A minibinder for ribosomal protein uL13

The starting design was a 91-residue, three-helix minibinder set against large ribosomal subunit protein uL13 from the TACK group of archaea. All structures and binding effects here are model predictions, not experimental observations.

Target: MVGNDVHVVDASGLIAGRLASLVAKRLLRGESIVIVNAEKAVLSGKKHSRVREIKEFLEVVGRANPIRGPVHPKRPDTFLREIVRGMLPRDRPRGREAYRRLKVYIGVPKEFEGRPFETFPEASSEKLRRGYVTLGEVCKELGWRPRGVG

Starting binder: DEEEEKENEEILRDFKKEMKIEVEKFVEKLKKNGGDEESFDKAREELVKAGKKIAKKFVKKYPNLDGSVPDFMLVVFVGMLELFDAIVEKD

The two are predicted to dock like this:
Amino acid sequence: MVGNDVHVVDASGLIAGRLASLVAKRLLRGESIVIVNAEKAVLSGKKHSRVREIKEFLEVVGRANPIRGPVHPKRPDTFLREIVRGMLPRDRPRGREAYRRLKVYIGVPKEFEGRPFETFPEASSEKLRRGYVTLGEVCKELGWRPRGVG
Amino acid sequence: DEEEEKENEEILRDFKKEMKIEVEKFVEKLKKNGGDEESFDKAREELVKAGKKIAKKFVKKYPNLDGSVPDFMLVVFVGMLELFDAIVEKD
């Protein structure tokens, strides 16, 4: 639910894990947070290497459950949302309530256009020396079909 | 249901705990080896192997896993690799 004290965070150019950690901390303090441009958050490292790691990992976990078919491709908003989820104590009411205060979007929904966006300089990808890849690029390689391109 | 979701959260918490131990182990190993690019690449490769091995152990231990648990295990794996990368980038 969008409230009047919702903090809108722009994920563009931010390292997904660092962004998620900062967002998780604020959620636990009671803040409501909307993350926009989730597809523009980044993972450190080269695109080919990161995609290969993810695909190989999915083979390990998917092959171990033959009753269930292959894992469904991840969307960037779901991917980033779940990274934050992993940093919340969801086995406790406090963590579950914090998670409910989080919304994550691909692009910028109309209702948040024109809002001032927050950023986290400490999560910036500017200092990455070994390259980076966006969640959008990774998810596309995993079968995600962005609405605007498909 | 609520009982299945609670079990999934416990499995993921345990998986994250084991992954964190491996991240800390390889961070320490990298610090002792001077942190050059070749040492980083080797340590990261070993961490990836360790993570896949842990994941395989968990999916074998819990043969009736809901399909959502492997998705969350992937996210934990990726997040821990990002943590490893971020620690090394500090220098």

The binder's third helix laid L74, V75, F77 and V78 across a hydrophobic patch formed by target L43, I54, F57, L58, F79 and I83. Further along, binder E82 and D85 hydrogen-bonded to target S44. The second helix ran beside target E53, E56, F57 and V60, while the first reached target F57, R85 and R90. Each round altered the best design so far, the baseline.

Round 1. E5K/F72M left predicted affinity about the same. Binder position 5 had no lasting target contact with either charge. In helix 3, F72 had rested against target E82 and R85, which methionine only grazed, suggesting that the ring contributed little. The baseline was unchanged.

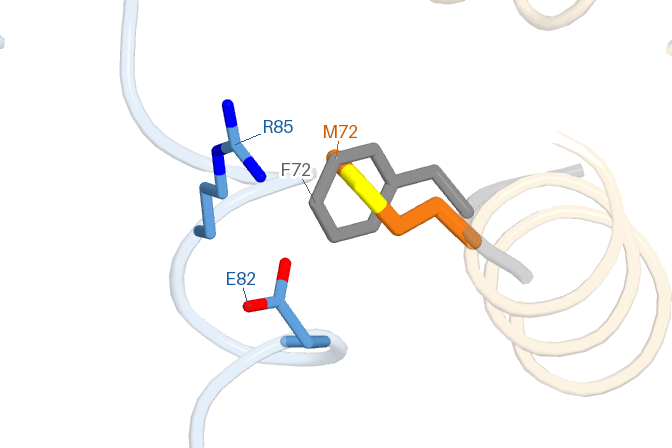
Close-up of F72M near target E82 and R85, with the old side chain gray, the new one orange and target residues blue. Only one of the repeated predictions is pictured each time, with dashes for its possible hydrogen bonds; the text goes by what most predictions agree on, which may be fewer bonds.

Round 2. With R13V/A55V, predicted affinity was much lower, and the pair was dropped. Binder position 13 skimmed target D91 before and after. V55 in helix 2 still met target F57, but binder F15 lost that ring and binder V59 lost target V61. The branched valine may have crowded a space suited to alanine.

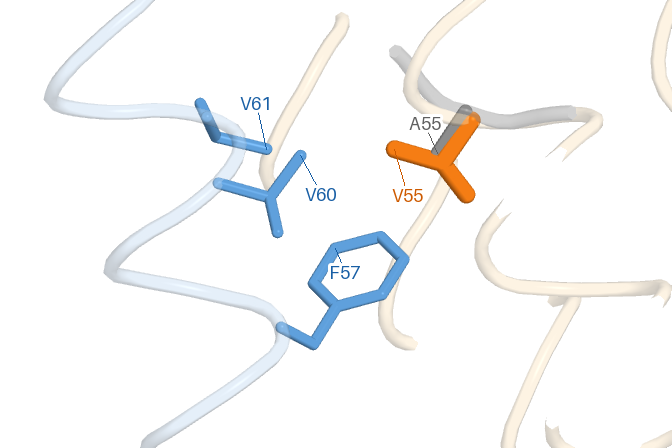
A55V beside target F57, V60 and V61.

Round 3. D71P/L81K lowered predicted affinity sharply and was discarded. Binder D71 had lain against target K74, and binder L81 had brushed target E53. The variant could not be placed reliably, so there were no new contacts to read. Proline might disturb the start of helix 3, though the lysine could also be responsible.

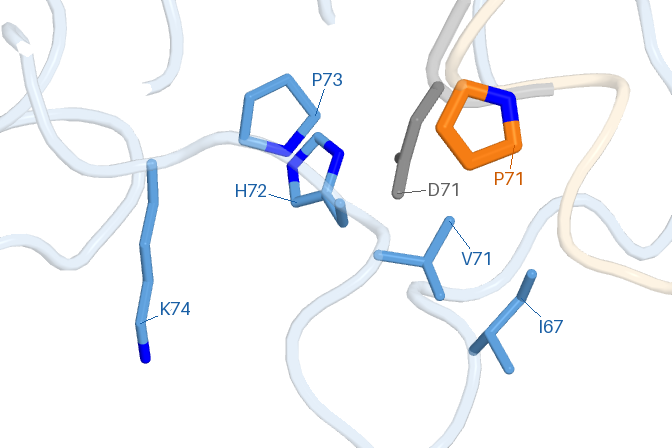
D71P near target V71, H72, P73 and K74.

Round 4. Predicted affinity fell with L74E/E89D, so the baseline stayed. Binder E74 kept the leucine's neighbors, target I54, F57 and L58, and formed a salt bridge with target K74. Burying a carboxylate among hydrophobic side chains probably cost more than the bridge returned. Binder D89 met target L128 as the glutamate had.

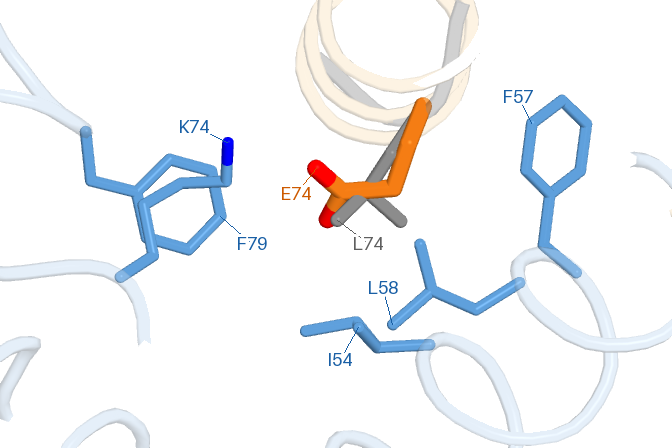
L74E among target I54, F57, L58, K74 and F79.

Round 5. R44E/E82D gave a much lower predicted affinity and was set aside. Binder R44 had paired with target E53 while sitting near the like-charged R50; glutamate paired with target R50 instead. Binder D82 kept its hydrogen bonds to target S44 and added one to the backbone of target G17. These favorable-looking contacts did not explain the loss.

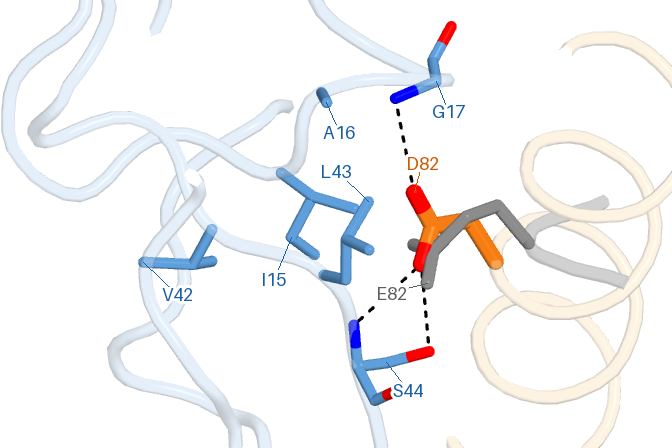
E82D near target I15, G17, L43 and S44.

Round 6. For G67Q/F77V, predicted affinity was lower, leaving the baseline in place. In the binder's loop, Q67 reached target V71, where glycine had only skirted target R68. V77 still touched target F57, but binder F15 and V78 lost target F57 and I54, respectively. The smaller side chain may have loosened the hydrophobic cluster, or the loop may have needed glycine's flexibility.

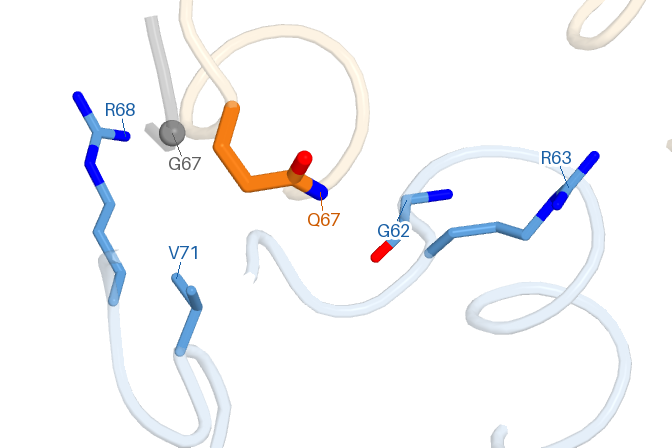
G67Q near target G62, R63, R68 and V71.

Round 7. E9Q/A55L brought a large drop in predicted affinity and was not kept. Binder Q9 gave up the salt bridges to target R85 and R90 and lay against target D91. Binder L55 met target F57 and V60, yet binder F15 and V59 lost the same contacts as in round 2. That repetition hinted that bulk at position 55 pushed its neighbors away.

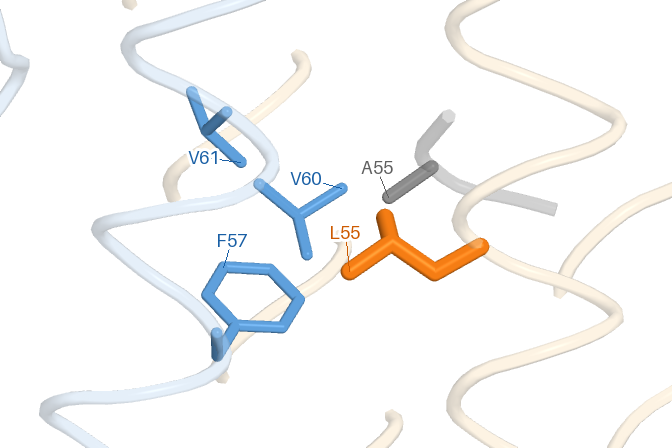
A55L beside target F57, V60 and V61.

Round 8. D66A/A86E made no clear difference to predicted affinity, and the baseline stood. Binder loop residue 66 lost only a glancing contact with target R68. Late in helix 3, E86 exchanged the alanine's backbone hydrogen bond to target R18 for a salt bridge, perhaps an even trade at an exposed edge.

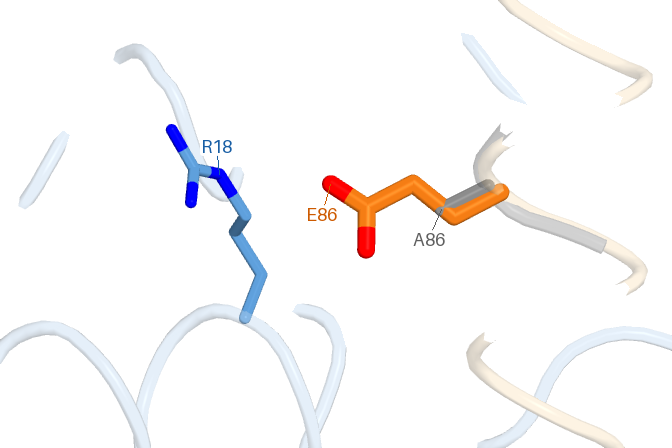
A86E next to target R18.

Round 9. Predicted affinity held steady with V59N/A86Q, which was not adopted. Binder N59, in helix 2, kept the valine's contact with target V61 but lost target A64. Binder Q86 lay against target I15 and R18 without the earlier backbone hydrogen bond. Both positions seemed able to accept polar side chains here.

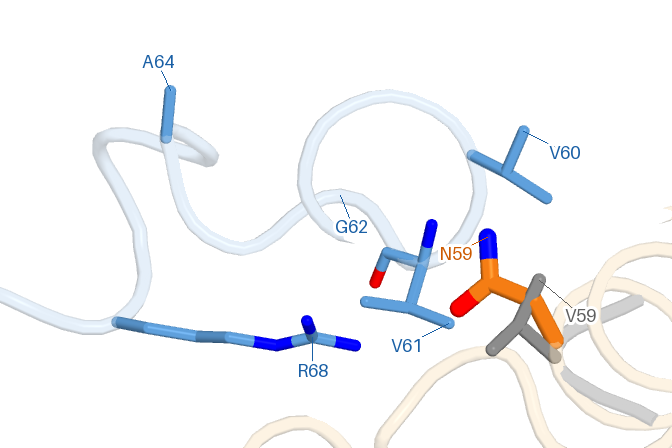
V59N near target V60, V61, A64 and R68.

Round 10. F77L/E89N lowered predicted affinity and was dropped. Binder L77 remained on target F57, but binder F15 and V78 lost their partners as in round 6, again suggesting that the aromatic ring supported the surrounding packing. Binder N89 also let go of target L128, so the cost could have been shared.

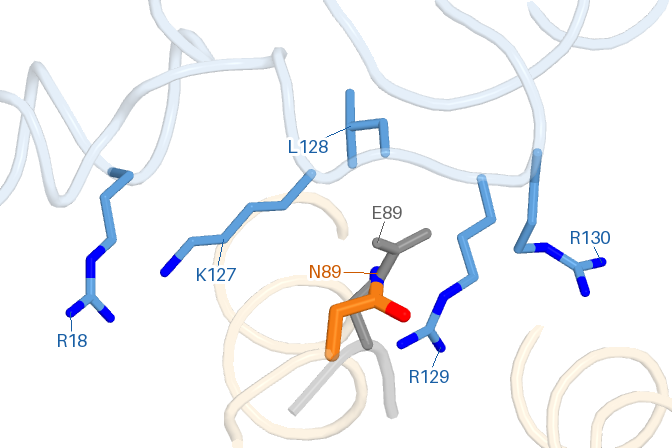
E89N near target R18, K127, L128, R129 and R130.

Round 11. After R13M/P70H, predicted affinity was essentially unchanged, and the baseline remained. Binder M13 grazed target D91 as arginine had. At the start of helix 3, H70 kept the proline's contact with target V61 and added target N65, while binder K56 lost target V60.

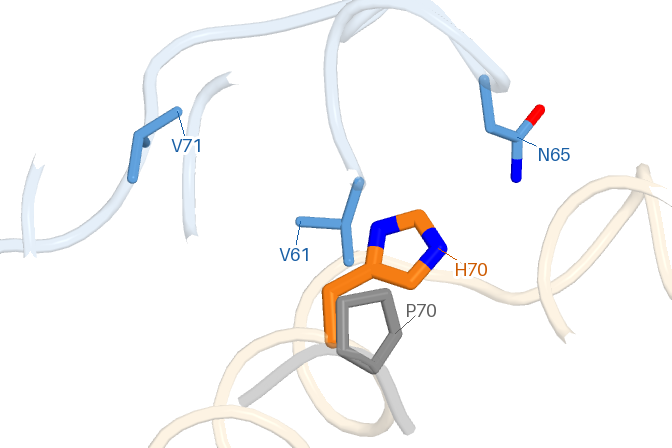
P70H near target V61, N65 and V71.

Round 12. E5A/E9D left predicted affinity level and was not carried forward. Binder position 5 again made no persistent contact. The shorter D9 preserved the salt bridges to target R85 and R90, so either acid apparently suited this basic patch.

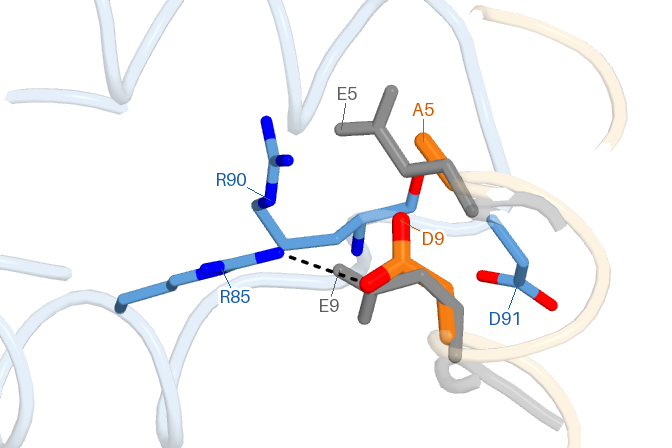
E9D and E5A near target R85, R90 and D91.

Round 13. R44N/F72G raised predicted affinity and became the baseline. Binder N44 only brushed target R50 and E53, giving up both the arginine's repulsion and its salt bridge, while G72 lost the ring's contacts with target E82 and R85. Binder L81 now rested on target R50 and binder D85 formed a salt bridge with it, although binder E82 and A86 lost hydrogen bonds. Removing the bulky side chains may have let helix 3 settle toward target R50, but neither change was tested alone.

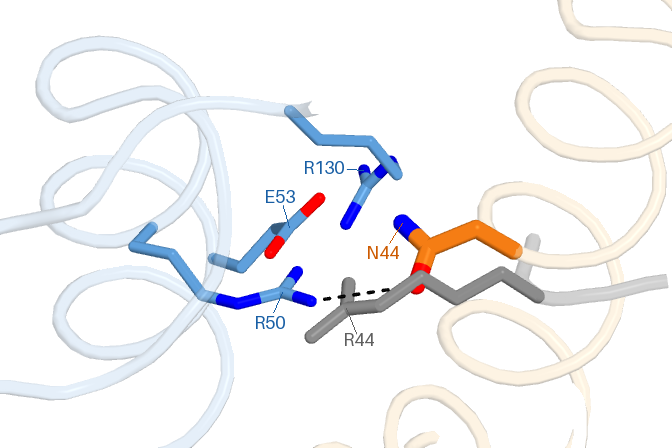
R44N near target R50, E53 and R130.

Round 14. With V48R/P70F, predicted affinity was far below the new baseline, and the pair was discarded. Binder V48 had sat against target E53, and binder P70 against target V61. No dependable binding geometry emerged. Since histidine had been tolerated at position 70, a long, charged arginine at 48 was a plausible but unproven cause.

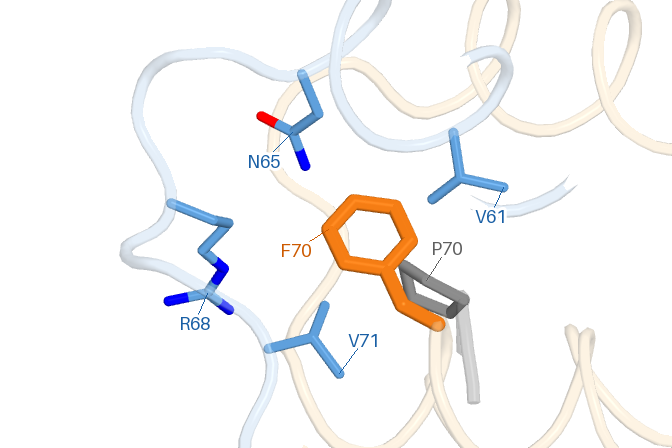
P70F near target V61, N65, R68 and V71.

Round 15. R13N/V59N cut predicted affinity steeply and was not kept. In this baseline, binder R13 formed a salt bridge with target D91, and binder V59 touched target V61. The variant's placement was uncertain. V59N had been tolerated in round 9, so the loss might reflect removal of the arginine or the altered background.

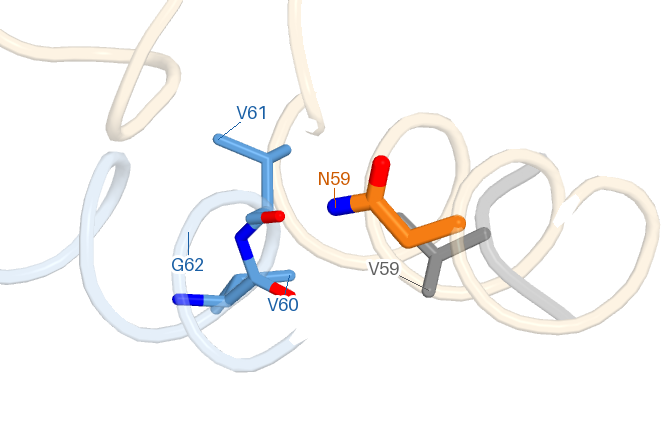
V59N near target V60, V61 and G62, with the variant laid onto the earlier design's pose.

Round 16. Predicted affinity was much lower for N44Q/F77I, and the baseline held. Binder N44 had lightly contacted target R50 and E53, and binder F77 had lain on target F57. The variant gave no trustworthy complex to inspect. Every aliphatic replacement of F77 had now accompanied a loss, though always alongside another change.

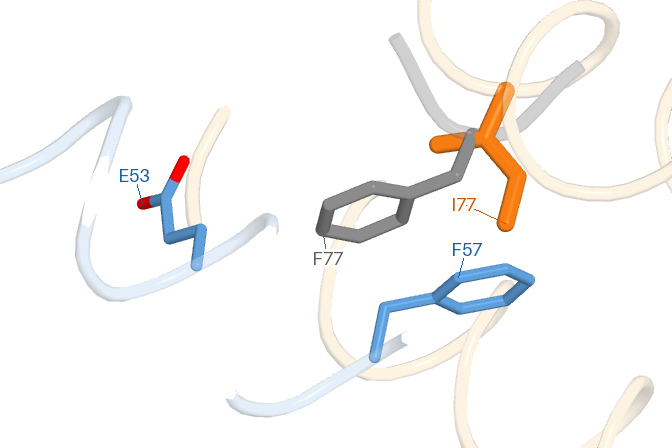
F77I beside target E53 and F57.

Round 17. E9R/P70T gave lower predicted affinity and was dropped. Binder R9 lost the salt bridges to target R85 and R90 and scarcely reached the latter, as might be expected of a positive charge facing arginines. Binder T70 retained target V61, but neighboring D71 lost target K74.

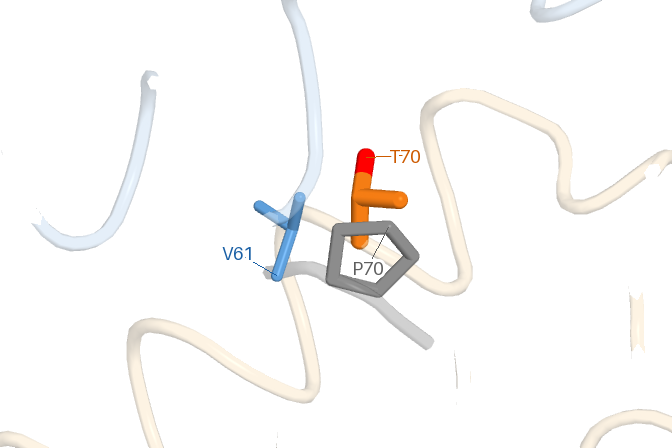
P70T next to target V61.

Round 18. With E9Q/K52I, predicted affinity was higher, and this became the baseline. Binder Q9 again traded its salt bridges for contact with target D91. In helix 2, I52 gave up the lysine's salt bridge to target E56 but stayed against that residue and reached target F57, plausibly extending the hydrophobic cluster. The credit could not be divided, but E9Q's presence here pointed toward A55L as the problem in round 7.

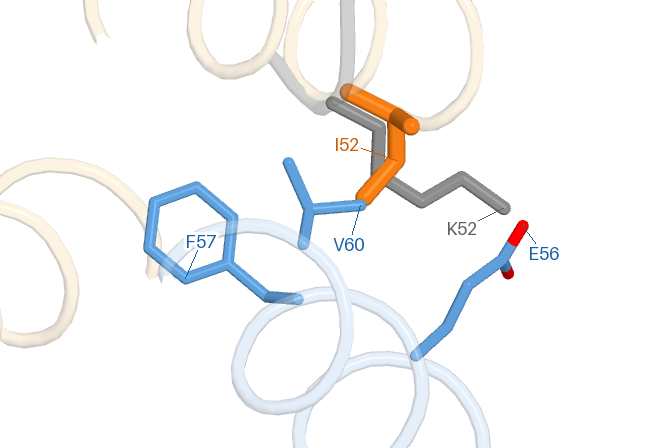
K52I beside target E56, F57 and V60.

The best design carried E9Q/R44N/K52I/F72G, with a confidently modelled interface and higher predicted affinity than the start.

Final binder: DEEEEKENQEILRDFKKEMKIEVEKFVEKLKKNGGDEESFDKANEELVKAGIKIAKKFVKKYPNLDGSVPDGMLVVFVGMLELFDAIVEKD

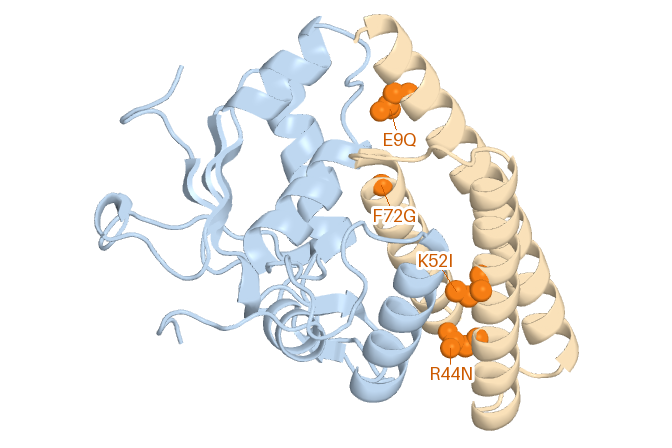
The final complex, with the target pale blue, the binder pale orange and side chains that differ from the start as orange spheres.

The predictions favor a binder that surrounds target F57 with closely fitted hydrophobic side chains: binder F15, I52, M73 and L74, with a small alanine at 55 and an aromatic ring at 77. Binder V75 and V78 extend this surface toward target I83, L43 and I54. Beside it, the favored design keeps acids at binder 82 and 85 to engage the backbone of target G17 and the side chains of target S44 and R50. It also has a short, neutral residue at 44, glycine at 72, and glutamine at 9, where an acid served too.

The predictions argue against charge at binder 74, extra bulk at 55, aliphatic replacements at 77 and, more tentatively, arginine at 9 or 48 and proline at 71. Because the changes came in pairs, these preferences are inferences. Overall, the models favor preserving the packing around target F57 over adding salt bridges.